Antibody substitutions at the surface of ribosomal protein uS10

The target is small ribosomal subunit protein uS10 from Mycoplasma pneumoniae.

Target sequence: MNAANAVKYPELKIKLESYDSTLLDLTTKKIVEVVKGVDVKIKGPLPLPTKKEVITIIRSPHVDKASREQFEKNRHKRLMILVDVNQGAIDSLKRIKIPVGVTLRFSK

Starting antibody Fv, numbered sequentially along each chain: VH: EVQLVQSGAEVKKPGSSVKVSCKASGGSISSSFISWVRQAPGQGLEWMGGILPIYDAKNYAQKFQGRVTITADESTSTAYMELSSLRSEDTAVYYCARSAPLDFQQLESWGQGTLVTVSS VL: NFMLTQPHSVSESPGKTVTISCTRSSGSITSDDVYWYQQRPGSAPTTVIYRNNKRPSGVPDRFSGSIDSSSNSASLTISGLKTEDEADYYCQSGDILKFIFVFGGGTKLTVL

The predicted pose of the binder on its target:
């Protein structure tokens, strides 16, 4: 049997995060298409809870409530789980270009 | 064989809430995708939402967003669906369904259904 | 979102063959797998076809599924009809990227 076809991970978790939900969904789509092309089973993608981040900016040298602005950023997350992943699938996933603004993490 | 056992039928007044339970026998639900599907009398199947308990990963059909809450208790292997602001058109049989382990889109095992009647 | 359209009812004689269509309103039928469920009166649905054309263990081989991309539809075909096949049949697909499930409206099969 070809060693590149032997199962290396029974499950491989992929977490994607971005402040830009459109960019996140496009990147997720790219990964799903690659995975379908190498005949690896997918659980998901699933939305995970969005992380809200608040950024406060001070406009005036006098620090008071009237001179402050608050900005809200939402960190969107997606989870997908790949099943029975071989080395060939891993190599194909490594070739995917991840756009600036998307964080991709793998875990076993 | 894993069985899904749902709570009993309920009669509710408009404006109230209902919470239906779905207990898995013979196994954990932590890594199972659990869906809720309803069927009004003489009507078709309608997906409401689902949960993957281990990650608290939830998704809801747009129609029910804001009125439905789906939760799970991993220690009791029980999923819950709560529907608020009940209306007469919410009268239906509510099913839980567990997806196949390798295919979340396949609703492989179904509970027996829970009739919820909303009447004044 | 998209819709899956099925005929409201179909009927056919025992021993004959029936085909139930499932047409997707937008996007390609090939974008997501199609599943078929049988529901007898008073019972929960059970799977008869998964991933377009596969049968679960215990489902007779007279049940088959197919995809026709030119008509943007899936079909459930039941050959050698038996009276026990009288039930409601639902197609189901989804949008894997949005992780939503979509059911067809259902088809009542009558075996005369």
């Amino acid at each position: 049997m070809n060693a590149a076809n032997a199962v290396k991970y029974p499950e491989l978790k992929i977490k994607l995060e971005s402040y830009d939900s459109t960019l996140l969904d496009l990147t997720t789509k790219k990964i799903v298409e690659v995975v379908k092309g190498v005949d690896v089973k997918i659980k998901g993608p699933l939305p995970l809870p969005t992380k809200k981040e608040v950024i406060t900016i001070i406009r005036s040298p006098h620090v008071d409530k009237a001179s402050r602005e608050q900005f809200e950023k939402n960190r969107h997350k997606r989870l997908m789980i790949l099943v029975d992943v071989n080395q060939g699938a891993i190599d194909s996933l490594k070739r995917i270009k991840i756009p600036v603004g998307v964080t991709l993490r793998f875990s076993k | 064989e894993v069985q899904l056992v749902q709570s009993g039928a309920e009669v509710k007044k408009p404006g109230s809430s209902v919470k239906v339970s779905c207990k898995a026998s013979g196994g954990s639900i932590s890594s199972s995708f659990i869906s809720w599907v309803r069927q009004a009398p003489g009507q078709g199947l309608e997906w409401m939402g689902g949960i993957l308990p281990i990650y608290d990963a939830k998704n809801y059909a747009q129609k029910f967003q804001g009125r439905v809450t789906i939760t799970a208790d991993e220690s009791t292997s029980t999923a819950y669906m709560e529907l608020s602001s009940l209306r007469s058109e919410d009268t239906a049989v509510y099913y839980c369904a567990r997806s196949a382990p390798l295919d979340f889109q396949q609703l492989e095992s179904w509970g027996q259904g829970t009739l919820v009647t909303v009447s004044s | 979102n998209f819709m899956l359209t099925q005929p409201h009812s179909v009927s056919e004689s025992p021993g004959k063959t029936v085909t139930i269509s499932c047409t997707r309103s937008s996007g390609s039928i090939t974008s997501d797998d199609v599943y078929w469920y049988q529901q007898r009166p008073g019972s929960a649905p059970t799977t008869v076809i998964y991933r377009n054309n596969k049968r679960p263990s215990g489902v007779p081989d007279r049940f088959s599924g197919s995809i026709d991309s030119s008509s943007n539809s899936a079909s459930l075909t039941i050959s050698g009809l038996k009276t026990e096949d009288e039930a409601d049949y639902y197609c189901q697909s989804g949008d894997i990227l949005k992780f939503i499930f979509v059911f067809g409206g259902g088809t009542k099969l009558t075996v005369l």

Every structure and binding outcome here is a computed prediction, and nothing has been measured.

The first variant has glutamine in place of heavy Phe104 and tryptophan in place of light Ile96, which probably impairs binding, as modelled. Originally, heavy Phe104 rests against target Lys43 and Leu46, and light Ile96 against target Pro45. The variant has no reliable placement, so lost aromatic packing and crowding by tryptophan are only possibilities. The starting design remains the current lead.

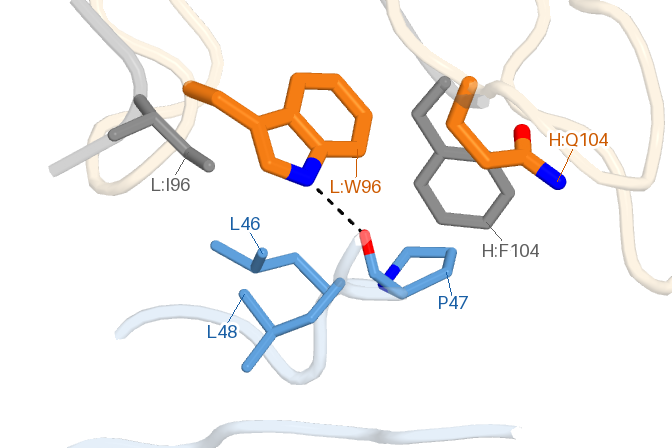
Tryptophan in place of light Ile96 and glutamine in place of heavy Phe104, with old side chains overlaid in gray, new ones in orange, and target Leu46, Pro47 and Leu48 in blue. Dashes in these pictures mark polar contacts in a single prediction; the discussion ignores those that don't recur across predictions.

With leucine, glutamine, asparagine and tyrosine in place of heavy Tyr55, Asp56, Pro101 and Phe104, respectively, the antibody is predicted to associate less readily. In the current lead, heavy Tyr55 lies against target Lys13 and Leu79, and heavy Pro101 makes a backbone hydrogen bond to target Lys43. Removing an aromatic ring and a rigid proline could unsettle both patches, though the new contacts are uncertain.

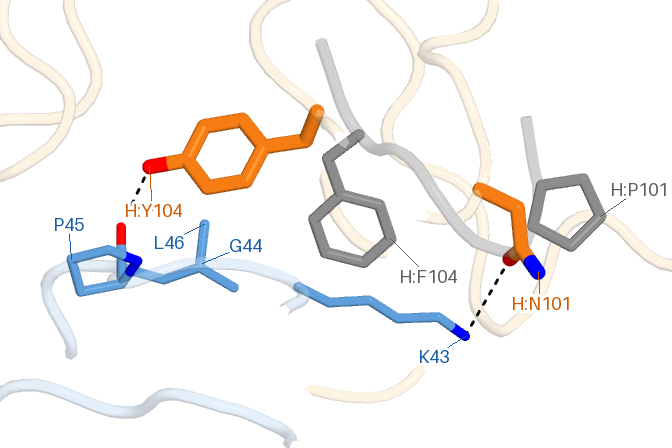
Tyrosine and asparagine in place of heavy Phe104 and Pro101, near target Lys43 through Leu46.

With tyrosine in place of both heavy Phe33 and light Phe99, the predicted grip is looser. Both phenylalanines touch target Leu46, and the light one also covers target Gly44 and Pro45. Burying a hydroxyl without a partner is costly, but no dependable structure shows whether either tyrosine pays that price.

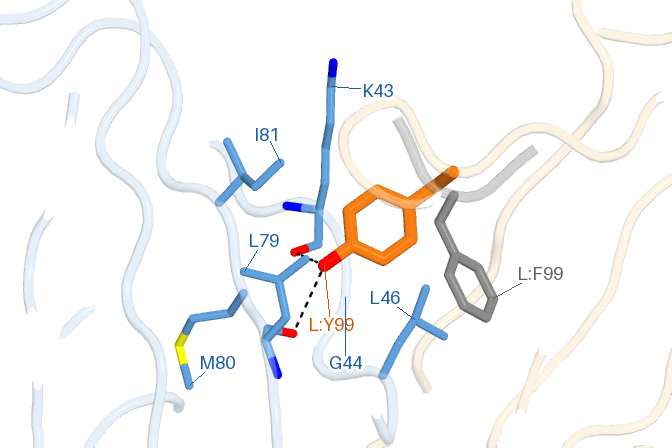
Tyrosine in place of light Phe99, near target Lys43, Leu46 and Leu79.

With serine and tyrosine in place of heavy Ala100 and Phe104, and arginine and tyrosine in place of light Ser31 and Ile96, computed affinity trails that of the current lead. Heavy Ala100 has no steady contact to lose, whereas light Ser31 makes a backbone hydrogen bond to target Lys36. Disturbing that bond or the packing of heavy Phe104 may matter, but the new arrangement is unresolved.

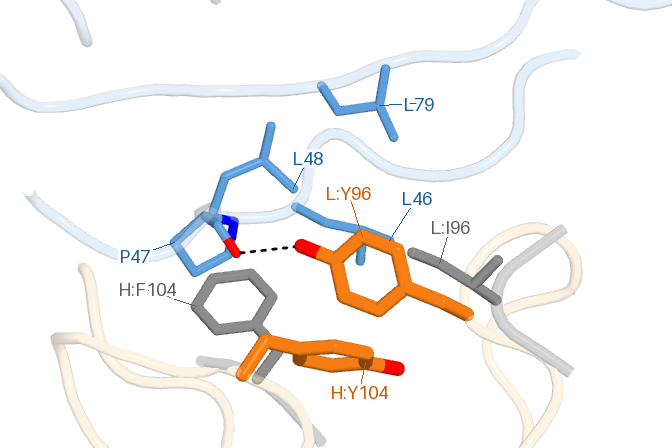
Tyrosine in place of light Ile96 and heavy Phe104, near target Leu46, Pro47, Leu48 and Leu79.

Valine and histidine in place of heavy Leu102 and Phe104 probably impair binding, according to the prediction. The leucine originally reaches target Val83. Valine is shorter and histidine more polar than the residues they replace, so hydrophobic contact may suffer, although no trustworthy pose confirms this.

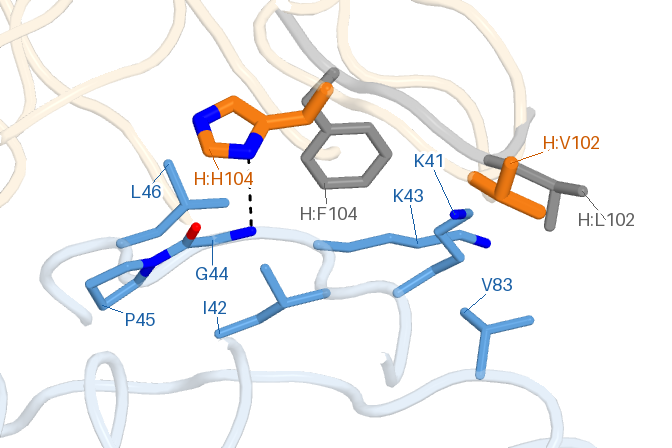
Histidine and valine in place of heavy Phe104 and Leu102, near target Lys43, Leu46 and Val83.

The variant with glutamate and glycine in place of heavy Ile54 and Leu102, and tyrosine and valine in place of light Ile96 and Leu97, is predicted to associate more readily. Heavy Glu54 grazes the oppositely charged target Lys13, and heavy Tyr55 gains contact with target Lys15. Heavy Gly102 gives up packing against target Val83 and skims target Lys41 through Lys43, perhaps letting its loop settle more easily. Light residue 96 moves from target Pro45 to Lys36, while light residue 97 keeps target Lys29 and trades Val32 for Asp25. All four substitutions are carried forward.

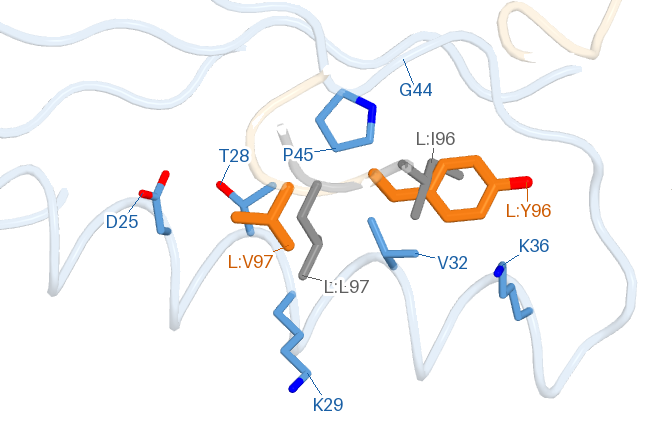
Valine and tyrosine in place of light Leu97 and Ile96, near target Asp25, Lys29, Val32 and Lys36.

With isoleucine back in place of heavy Glu54 and tyrosine in place of light Phe99, the modelled grip is far looser. The glutamate makes only slight contact, whereas the phenylalanine spans target Gly44 through Pro47. A hydroxyl may suit that nonpolar loop poorly, but the placement is uncertain and the reversion could contribute.

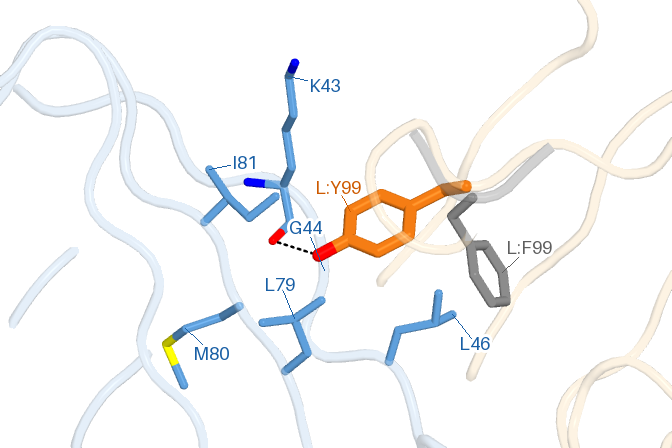
Tyrosine in place of light Phe99, with target Gly44, Leu46, Leu79 and Ile81.

With isoleucine and leucine restored in place of light Tyr96 and Val97, predicted affinity roughly equals that of the current lead. Light Ile96 keeps the contact with target Lys36 and adds Ile42, light Leu97 returns from target Asp25 to Val32, and light Asp33 gains a salt bridge with target Lys41. Either pair seems acceptable, suggesting that the earlier gain owes more to the two heavy substitutions. The current lead is kept.

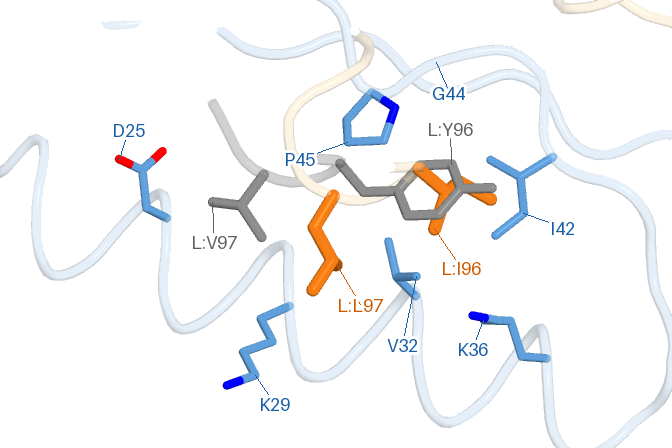
Isoleucine and leucine in place of light Tyr96 and Val97, near target Lys29, Val32, Lys36 and Ile42.

Isoleucine in place of heavy Ala57 and tryptophan in place of heavy Asp103 probably improve binding, as computed. The isoleucine reaches target Leu48 as well as Leu46. Where aspartate only brushes target Ile42, tryptophan lies against Val32, Lys36 and Ile42, so both substitutions plausibly bury more nonpolar surface. The antibody also shifts: heavy Glu54 forms a salt bridge with target Lys43 but nears the like-charged target Glu11. Heavy Tyr55 gains a hydrogen bond to target Glu11 while leaving Lys15 and Leu79, and heavy Leu52 leaves target Leu46. This variant becomes the current lead.

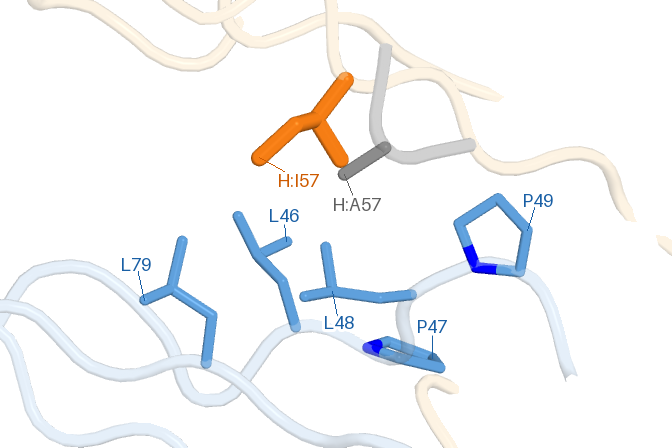
Isoleucine in place of heavy Ala57, near target Leu46 through Pro49 and Leu79.

With phenylalanine in place of heavy Asn59, and aspartate, tyrosine and isoleucine in place of light Val97, Lys98 and Phe99, the antibody is expected to associate far less readily. In the current lead, light Val97 sits against target Asp25, Thr28 and Lys29, and light Lys98 forms a salt bridge with that aspartate. Removing the positive partner and adding an acid could create repulsion, while both other substitutions alter residues touching target Pro47. No credible pose separates these effects.

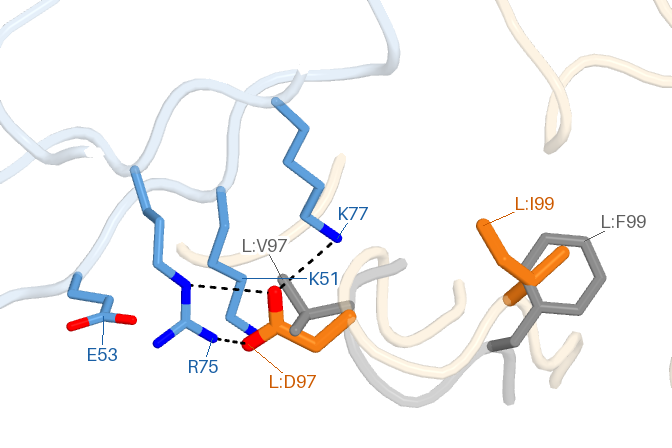
Aspartate and isoleucine in place of light Val97 and Phe99, with target Lys51, Glu53, Arg75 and Lys77.

With tryptophan in place of heavy Asn59, and glutamine and tyrosine in place of light Val97 and Phe99, the predicted grip is much looser. Both residues touching target Pro47 grow, which may crowd it, and a flexible polar side chain replaces the compact valine against the target helix. The new contacts cannot be assigned reliably.

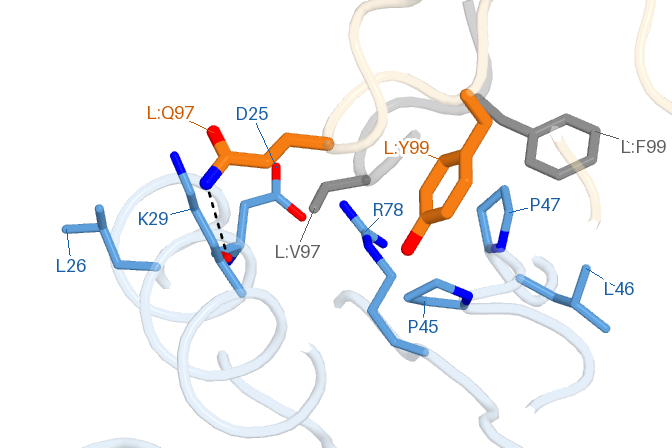
Tyrosine and glutamine in place of light Phe99 and Val97, near target Asp25, Lys29, Leu46 and Pro47.

With serine and tyrosine in place of heavy Gly102 and Phe104, and proline in place of light Val97, computed affinity falls far behind that of the current lead. Heavy Phe104 normally covers target Lys43, Gly44 and Leu46, with the glycine grazing target Lys41 and Ile42. Extra atoms may fit poorly there, and proline may distort the light loop, but the modelled complex is too uncertain to tell.

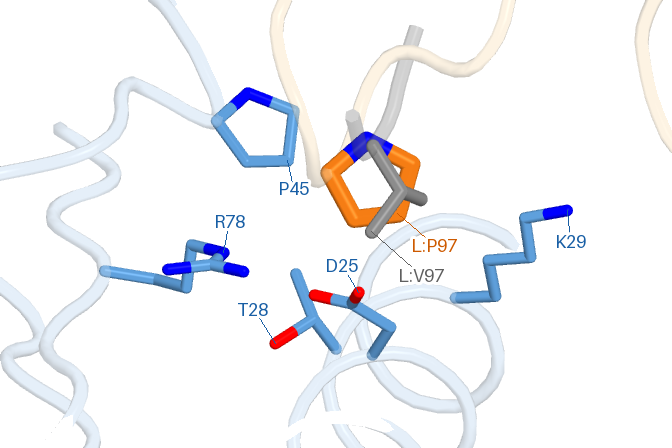
Proline in place of light Val97, near target Asp25, Thr28 and Lys29.

Tyrosine and valine in place of heavy Phe33 and Ile57, with aspartate in place of light Ser31, probably improve binding in the prediction. Heavy Tyr33 rests on target Leu46, which the phenylalanine only grazes, and heavy Val57 retains target Leu46 and Leu48. Light Asp31 loses the serine's faint contact with target Lys29. Heavy Gly102 gains a backbone-to-backbone hydrogen bond with target Gly44. These gains may outweigh losing the heavy Glu54 salt bridge and the contact of light Tyr96 with target Lys29. All three substitutions enter the current lead, with none individually credited.

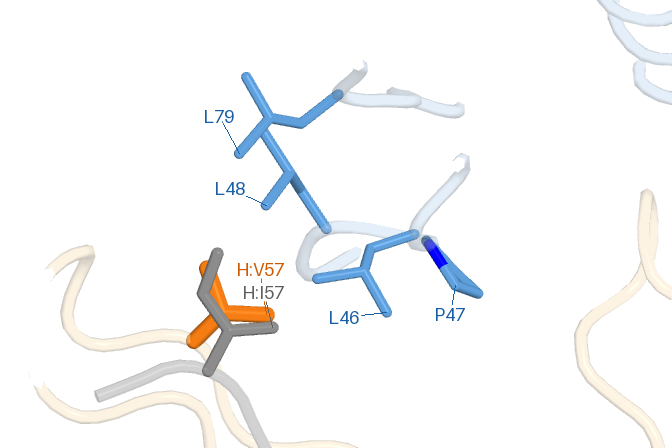
Valine in place of heavy Ile57, near target Leu46, Pro47, Leu48 and Leu79.

With phenylalanine, serine and aspartate in place of heavy Tyr33, Gly102 and Trp103, the antibody is predicted to associate far less readily. Heavy residues 33 and 103 lose steady contact, and heavy Ser102 merely brushes target Ile42, without the backbone bond to target Gly44. Heavy Tyr55 also leaves target Glu11 and Lys13. New contacts from heavy Asp56 and Val57 to target Pro49 and Pro47 apparently cannot compensate.

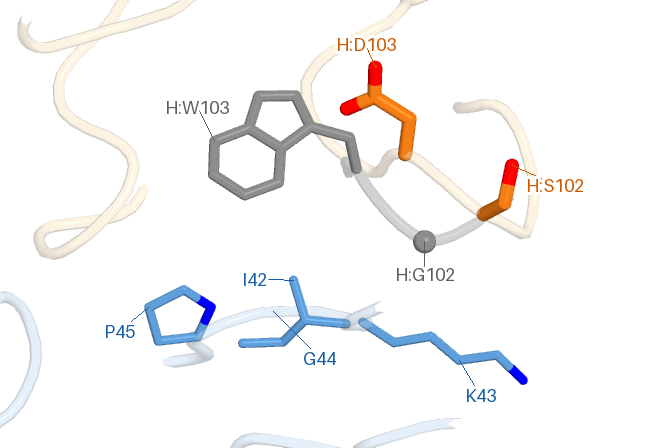
Serine and aspartate in place of heavy Gly102 and Trp103, near target Ile42 through Pro45.

With arginine and aspartate in place of heavy Gly102 and Trp103, and glutamate and tyrosine in place of light Tyr96 and Phe99, the expected grip is far looser. In the current lead, light Tyr96 covers target Val32 and Pro45, and heavy Trp103 lightly touches target Ile42, Gly44 and Pro45. Charges probably suit this nonpolar patch poorly, and arginine could obstruct the backbone bond, though no convincing structure emerges.

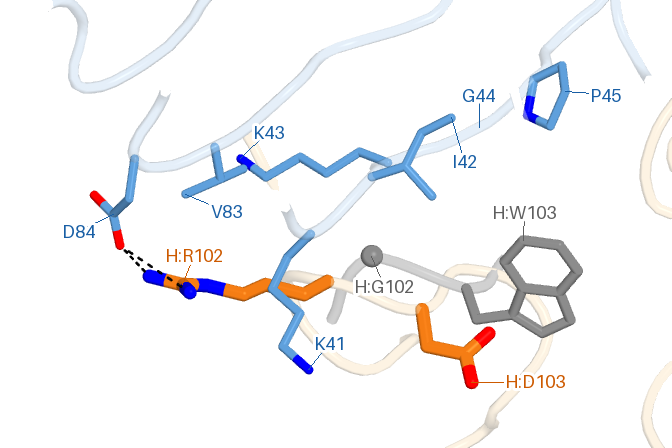
Arginine and aspartate in place of heavy Gly102 and Trp103, near target Lys41 through Pro45 and Val83.

The best design overall carries heavy Tyr33, Glu54, Val57, Gly102 and Trp103, with light Asp31, Tyr96 and Val97. It is predicted to bind far better than the start, with moderate confidence in its interface.

Final sequence: VH: EVQLVQSGAEVKKPGSSVKVSCKASGGSISSSYISWVRQAPGQGLEWMGGILPEYDVKNYAQKFQGRVTITADESTSTAYMELSSLRSEDTAVYYCARSAPGWFQQLESWGQGTLVTVSS VL: NFMLTQPHSVSESPGKTVTISCTRSSGSITDDDVYWYQQRPGSAPTTVIYRNNKRPSGVPDRFSGSIDSSSNSASLTISGLKTEDEADYYCQSGDYVKFIFVFGGGTKLTVL

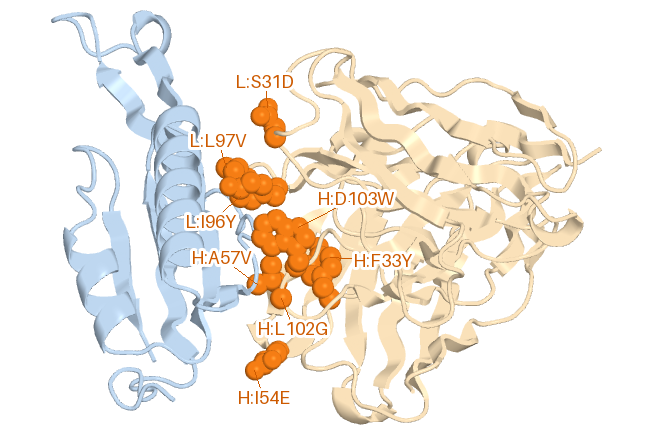
The final complex, with the target pale blue, the antibody pale orange and side chains that differ from the start as orange spheres.

The predictions favor a binder that surrounds the target loop from Gly44 to Leu48 with aromatic and aliphatic side chains. Heavy Tyr33, Leu52, Val57 and Phe104 and light Phe99 converge on target Leu46, while heavy Gly102 and Asn59 hydrogen-bond to the loop's backbone. On the target strands, heavy Tyr55 supplies both ring packing and a hydrogen bond. On the target helix, the predictions favor uncharged packing residues at light 96 and 97, with light Lys98 facing target Asp25.

They disfavor replacing heavy Phe104 or light Phe99, even with tyrosine, enlarging heavy Gly102 or Asn59, and putting acids at heavy 103 or light 96 and 97. Each of these substitutions appears only alongside others, so the cautions rest on patterns across variants rather than isolated effects.